Binder design review: SUMO-conjugating enzyme UBC9

Target sequence: MSGIAIRRLYEERKAWRKDHPYGFVARPVKNSDGSIDLLTWECAVPGKKGTLWEGGLYKLRMLFQDDYPATPPNCQFVPPLFHPNVYRSGTIALSLLDENQGWRAATTIKQILLSIQELLNEPNVTNPVQTEVFAMYSRNPLEYEKLVRAQAKANALY

Starting minibinder sequence: GLDDLTRGQQEALLRARMDRARVPQDLQEVAIEFLDQNGPHIAFDFMFTLIGQLEFNRRQGSEWRRGAFD

This is the structural model for those sequences.
């Protein structure tokens, strides 16, 4: 229906294939008939070097609407992560991904993925969406570090 | 529900499920610590989340190491 979303995502795929940050993955999924679904992307974000998340590769799905880039994609860790700004469904809470806050039509998939990598080790304390994980982050940092290390190990690339 | 179980019953259920999913022992001990520090609902949520991550990455891990996907 909307050619604007498909045209933009075609160009973003082309740009990504030419140049992308080392260790990051972003690709549209294939339908059962072998065709490319440009509205659904499989992505992966490596843990930033020097952080407790390092060594893990964290997988997420981006779901685009027909009016993209007017609206942001829904970005969801698959499977979910325990993180203060990640809903239990895996949905990522980030102002860049909020149509009513920081989303702008010029924002690229690369910028989204880099922002998600930063969010992992720098939780937004003003918008927690996992109350119990945020409480751990705030009041029991040594326990929170064990939570991060466990997930880095569970998501390690062997 | 979980609140109706004794602490020992809660631990036994956590360990049985993690054993079945082949969760490494050091990660199992993290979940048991969460049971004691935070209660059963957080500990079970952590366990199911962790198992999901382990099983997904065991199945998909080699596919994600390739640099050129398209």
């Amino acid at each position: 229906m909307s050619g604007i979303a498909i045209r933009r995502l075609y160009e973003e795929r082309k740009a990504w294939r030419k140049d992308h940050p080392y260790g990051f993955v972003a690709r549209p999924v294939k339908n059962s008939d072998g065709s490319i679904d440009l509205l659904t992307w499989e992505c992966a974000v490596p843990g930033k070097k020097g952080t407790l998340w390092e060594g893990g590769l964290y997988k997420l799905r981006m779901l685009f609407q027909d009016d993209y880039p007017a609206t942001p994609p829904n970005c969801q860790f698959v499977p979910p992560l325990f993180h203060p700004n990640v809903y239990r469904s895996g949905t990522i809470a980030l102002s860049l991904l909020d149509e009513n806050q920081g989303w702008r039509a010029a924002t690229t998939i690369k910028q989204i993925l880099l922002s998600i990598q930063e969010l992992l080790n720098e939780p937004n304390v003003t918008n927690p969406v996992q109350t119990e994980v945020f409480a751990m982050y705030s009041r029991n940092p040594l326990e929170y570090e064990k939570l991060v290390r466990a997930q880095a190990k569970a998501n390690a690339l062997y | 529900g979980l609140d109706d179980l004794t602490r020992g019953q809660q631990e036994a259920l956590l360990r049985a499920r993690m054993d079945r999913a082949r969760v490494p022992q050091d990660l199992q001990e993290v979940a048991i610590e969460f049971l004691d520090q935070n209660g059963p609902h957080i500990a079970f949520d952590f366990m199911f989340t962790l198992i999901g991550q382990l099983e997904f990455n065991r199945r998909q891990g080699s596919e994600w190491r390739r640099g050129a996907f398209d």

All structures described here, and all gains, losses and ties in binding, were computed rather than measured.

1. Tyrosine in place of the binder's Asp26 drew a prediction of weakened binding relative to the starting design, which remained the current lead. On helix 2, aspartate had formed a salt bridge with the target's Lys153. Tyrosine only rested against that lysine, suggesting that an uncharged ring was a poor substitute for the charge pair.

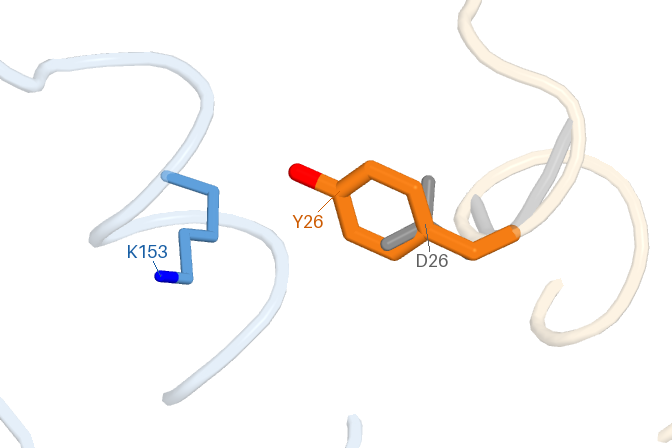
Tyrosine in place of Asp26 beside target Lys153, with the old side chain gray, the new one orange and target residues blue. Each close-up shows one of several predicted models, with close polar atoms joined by dashes; some don't hold up in repeat predictions, and the text doesn't count them.

2. Tryptophan in place of Phe34, with glutamate in place of Asp45, was flagged for a predicted affinity loss. The larger ring on helix 2 traded target Met136 for Ala150, while binder Phe46 made the opposite trade. Glutamate, on helix 3, preserved the salt bridge to target Arg88. The rearranged packing may have fitted less well, but neither replacement was tested alone.

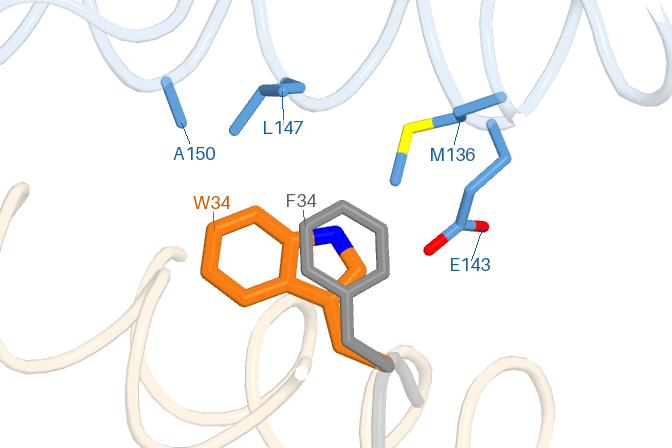
Tryptophan in place of Phe34, with target Met136, Glu143, Leu147 and Ala150.

3. If histidine went in place of Glu33 and asparagine in place of Gln53, the current lead was expected to remain the better binder. Histidine gave up helix 2's salt bridge to target Lys146. On helix 3, glutamine's hydrogen bonds to the target's Gln151, Asn155 and Pro80 backbone gave way to bonds with Lys59 and the Ala154 backbone. Neighboring contacts shifted too, leaving the cause unresolved.

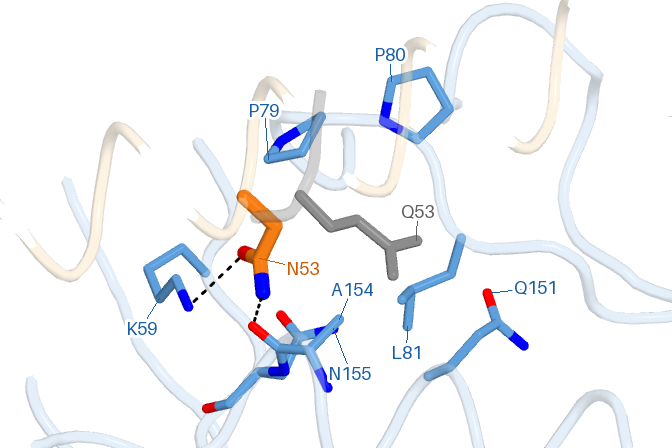
Asparagine in place of Gln53, with target Lys59, Pro80, Gln151, Ala154 and Asn155.

4. For isoleucine in place of Thr49 and asparagine in place of Gln53, the computed binding verdict was unfavorable. Isoleucine, on helix 3, kept contact with target Phe82 and added Leu81. Asparagine fell short of target Gln151, and binder Asn57 lost its hydrogen bond to target Asn155. The two replacements' effects could not be separated.

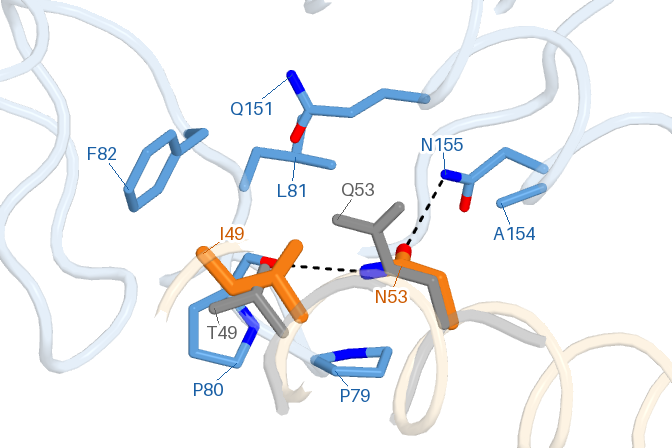
Isoleucine in place of Thr49 and asparagine in place of Gln53, with target Leu81, Phe82, Gln151 and Asn155.

5. The candidate with histidine in place of Gln53 and glutamine in place of Trp64 was predicted to bind far worse. Tryptophan, late in helix 3, had covered Val25, Glu42, Cys43, Ala44 and Lys59 on the target's strands, where glutamine found no lasting contact. Histidine lost the hydrogen bond to target Gln151. Uncovering so broad a patch probably mattered, although both replacements may have contributed.

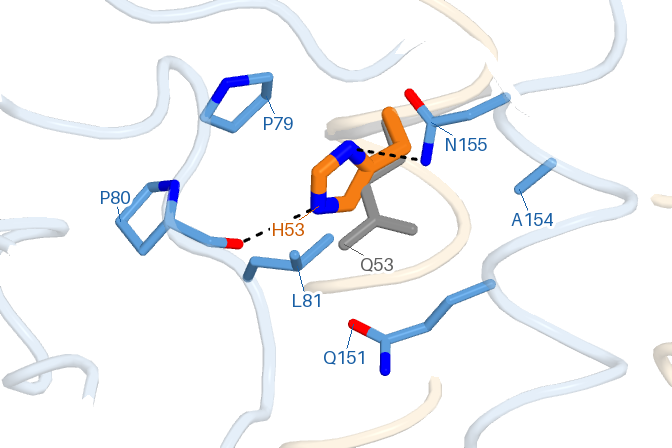
Histidine in place of Gln53, with target Pro79, Pro80, Gln151 and Asn155.

6. Alanine in place of Gln37 and serine in place of Glu63 left an about equally good binder in the predictions. Alanine, on helix 2, only grazed target Glu143, against which glutamine had rested. Position 63, previously unengaged, gained a backbone hydrogen bond to target Arg27. These small changes may have offset each other, and neither was kept.

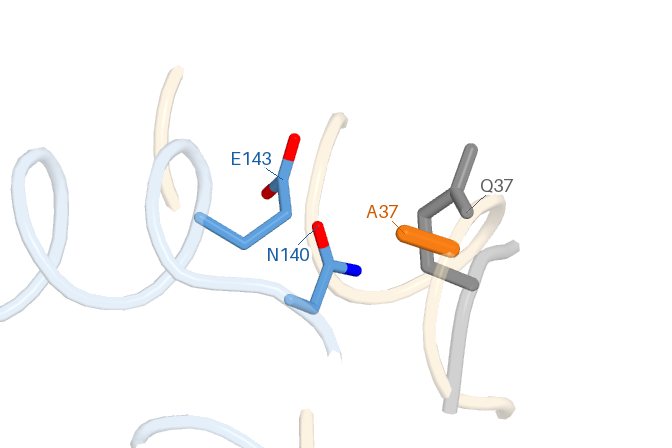
Alanine in place of Gln37, with target Asn140 and Glu143.

7. With tyrosine in place of Arg65, predicted binding was essentially unchanged, and the current lead stood. Arginine, on helix 3, had touched target Leu157 and Tyr158 and hydrogen-bonded to the latter's backbone. Tyrosine lay against target Leu57 and Leu157 instead, while binder Trp64 lost some packing. The new nonpolar contact apparently just covered the losses.

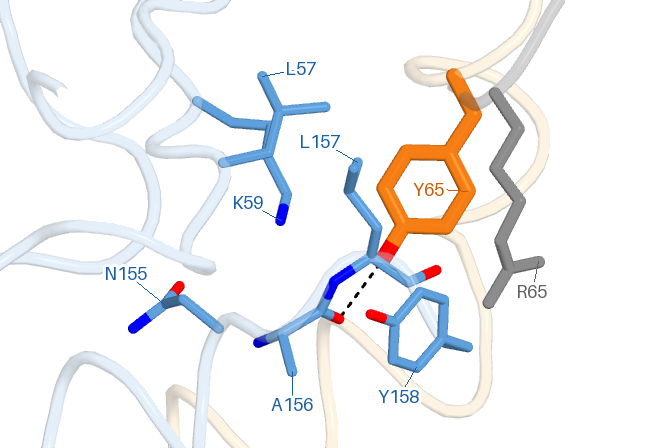
Tyrosine in place of Arg65, with target Leu57, Leu157 and Tyr158.

8. Alanine in place of Phe34 was flagged for a predicted affinity gain, and this candidate became the current lead. The ring's packing against target Met136, Glu143 and Leu147 gave way to a backbone hydrogen bond with Glu143. Nearby, binder Val30 gained contact with target Lys146, Leu147 and Ala150. Removing bulk plausibly let helix 2 settle against the target's helix, a reading consistent with the earlier tryptophan candidate.

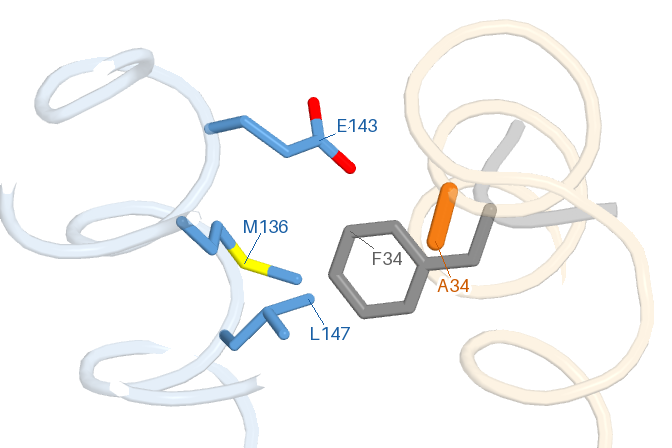
Alanine in place of Phe34, with target Met136, Glu143 and Leu147.

9. If tryptophan went in place of Ile42 and valine in place of Trp64, the current lead was expected to bind better than the candidate. The new tryptophan, on helix 3, left target Phe82 but reached Met136 and Leu147 and hydrogen-bonded to Glu132. Valine made no stable contact with the target's strands, a loss that may have outweighed those additions.

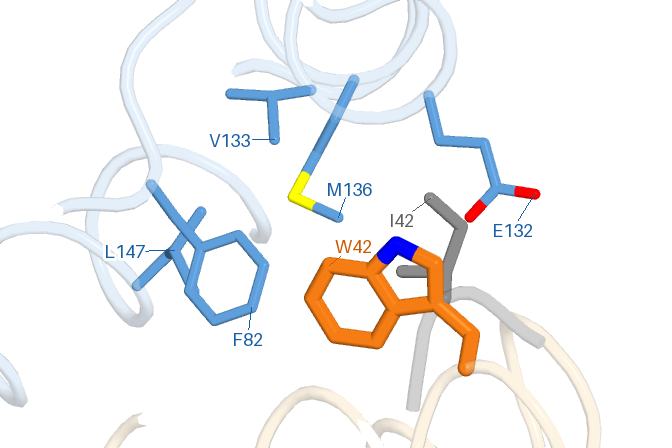
Tryptophan in place of Ile42, with target Phe82, Glu132, Met136 and Leu147.

10. For tyrosine in place of Gln53, the computed binding verdict was strongly unfavorable. The ring touched the target's Pro79, Leu81, Ala154 and Asn155, but glutamine's hydrogen bonds to Pro80, Gln151 and Asn155 all disappeared. This single replacement suggested that the site needed a compact polar group, whose bonds aromatic packing could not make up for.

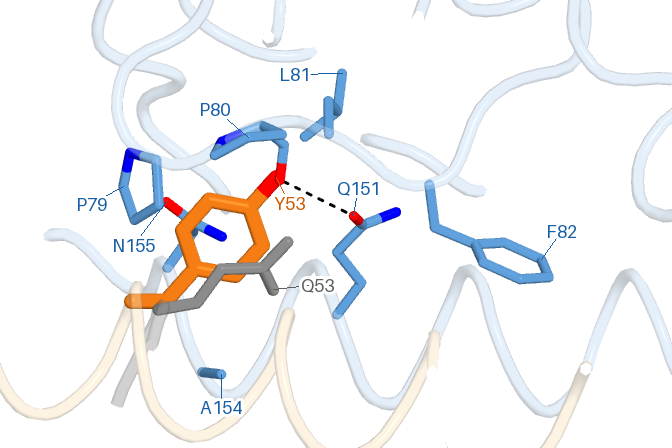
Tyrosine in place of Gln53, with target Pro79, Pro80, Gln151 and Asn155.

11. The candidate with glutamine in place of Asp45 was predicted to bind about equally and was not kept. Contact with target Phe82 persisted, while the salt bridge to target Arg88 gave way to hydrogen bonds with Arg88 and Gln130. A neutral polar group seemed able to stand in for the charge.

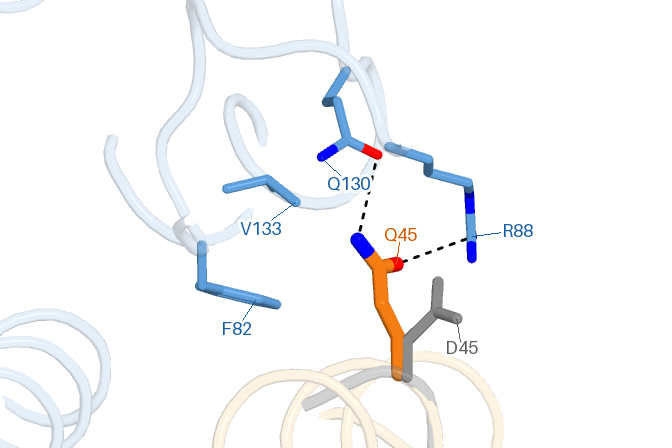
Glutamine in place of Asp45, with target Phe82, Arg88 and Gln130.

12. Glutamate in place of Asn38 and alanine in place of Gly67 made a stronger predicted binder, which became the current lead. Glutamate, on helix 2, still touched target Met136 and added a salt bridge to Arg139 and a hydrogen bond to Asn140. Alanine reached target Val25 where glycine had been unengaged, and binder Ala68 settled against target Gly23 and Leu57, bonding to Gly23 backbone to backbone. Charge pairing and a steadier end to helix 3 were both plausible causes, but neither was isolated.

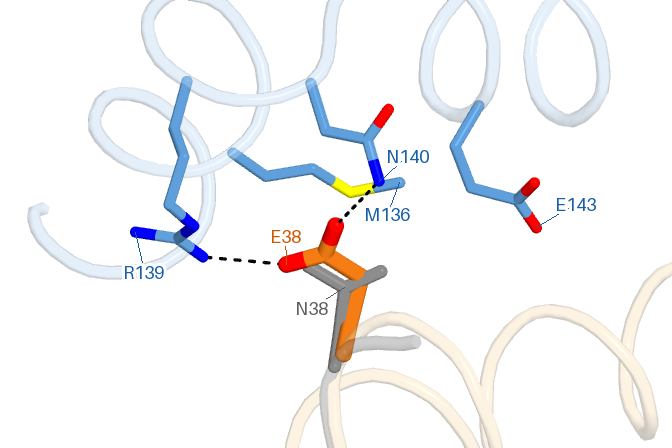
Glutamate in place of Asn38, with target Met136, Arg139 and Asn140.

13. With serine in place of Glu33 and tyrosine in place of Phe56, the computed binding call was no real change, so the current lead stayed. Glutamate had paired with target Lys146 while sitting near the like-charged Glu143. Serine hydrogen-bonded to both, perhaps shedding attraction and repulsion together. Tyrosine, on helix 3, preserved the ring's contacts with target Lys59 and Pro79.

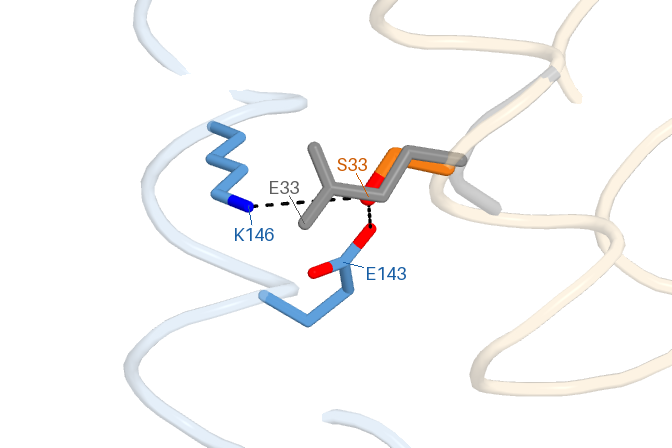
Serine in place of Glu33, with target Glu143 and Lys146.

14. Asparagine in place of Gln53, now alone, was flagged as roughly neutral for predicted affinity and was not adopted. The shorter amide lost target Gln151 but kept the hydrogen bonds to Pro80 and Asn155, which apparently sufficed. The earlier losses involving asparagine may therefore have reflected its partner replacements or the different lead.

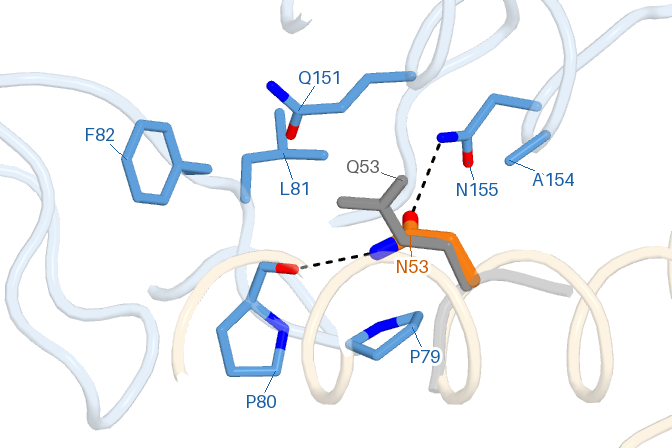
Asparagine in place of Gln53, with target Pro80, Gln151 and Asn155.

15. If valine went in place of Phe56, the candidate was expected roughly to match the current lead, which was retained. Valine held on to target Pro79 but no longer reached Lys59, suggesting that a smaller nonpolar side chain was enough here.

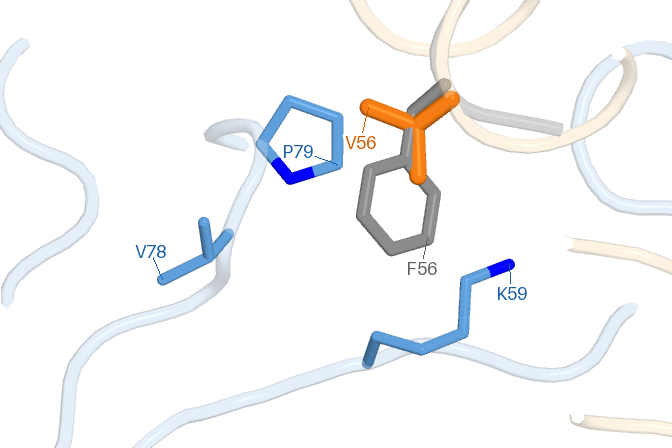
Valine in place of Phe56, with target Lys59, Val78 and Pro79.

16. For serine in place of Glu33 on its own, the computed binding verdict was neutral, and glutamate stayed. Serine hydrogen-bonded to target Glu143 and left Lys146 altogether. The salt bridge thus seemed to offer little net benefit beside a repelling acid.

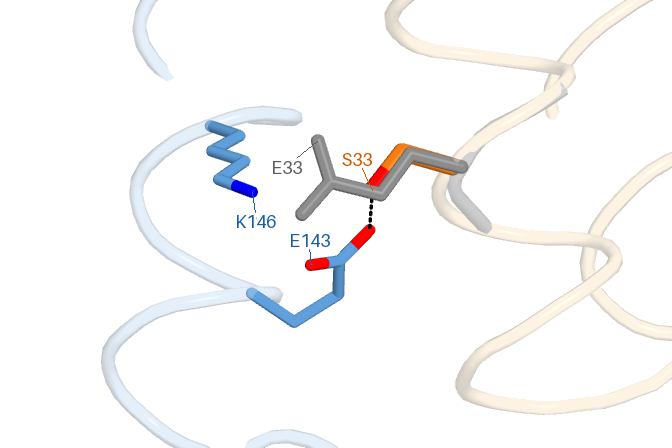
Serine in place of Glu33, beside target Glu143 and Lys146.

17. The candidate with lysine in place of Glu33 was predicted to bind about equally and was set aside. Lysine removed the like-charge pairing with target Glu143 but created another with Lys146, at the expense of the salt bridge. The contacts did not fully explain this tolerance.

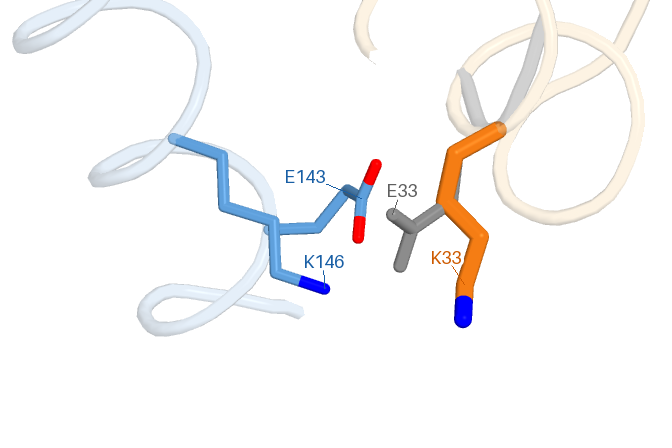
Lysine in place of Glu33, with target Glu143 and Lys146.

18. Arginine in place of Thr49 and aspartate in place of Trp64 left a far weaker predicted binder. Arginine kept threonine's packing and bonded to the backbone of target Leu81, but brought positive charge close to target Arg88. Aspartate abandoned the strand patch, and binder Ala67 and Ala68 lost contacts too. Both repulsion and lost packing may have contributed.

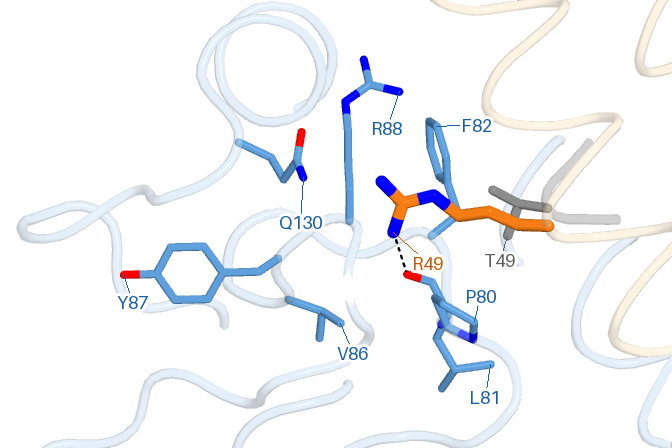
Arginine in place of Thr49, with target Leu81, Phe82 and Arg88.

The best design was candidate 12, which carried alanine in place of Phe34, glutamate in place of Asn38 and alanine in place of Gly67. It was predicted to bind far better than the starting design, and its interface was modelled with confidence.

Final sequence: GLDDLTRGQQEALLRARMDRARVPQDLQEVAIEALDQEGPHIAFDFMFTLIGQLEFNRRQGSEWRRAAFD

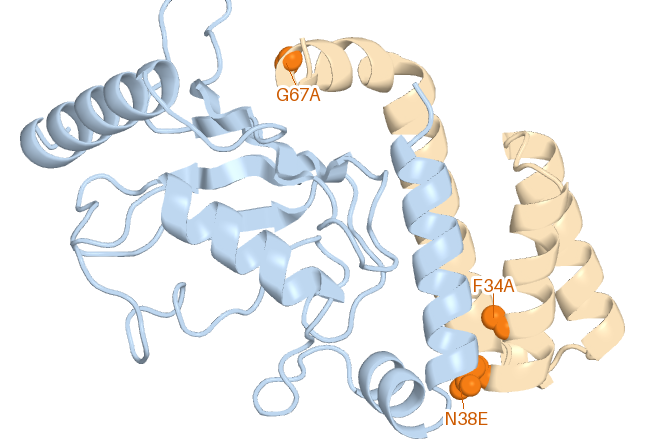
The final complex, with the target pale blue, the binder pale orange and side chains that differ from the start as orange spheres.

On binder helix 3, the predictions favored tryptophan at position 64 to cover the target's strands. Every candidate lacking it fared worse, though each carried a second replacement. Position 53 suited an amide, glutamine or asparagine, able to hydrogen-bond to target Pro80 and Asn155. Binder Ile42, Phe46 and Thr49 gathered around target Phe82, while position 45 accepted aspartate or glutamine as a partner for target Arg88. Position 56 tolerated either a ring or valine.

On helix 2, the predictions favored an acid at position 26 facing target Lys153 and a small residue at 34, which apparently let binder Val30 pack. Glutamate at 38, facing target Arg139, was favored jointly with alanine at 67 on helix 3, and position 33 was permissive. The predictions argued against large rings at 34, tyrosine at 26 or 53, small or polar substitutes at 64 and, less certainly, positive charge at 49.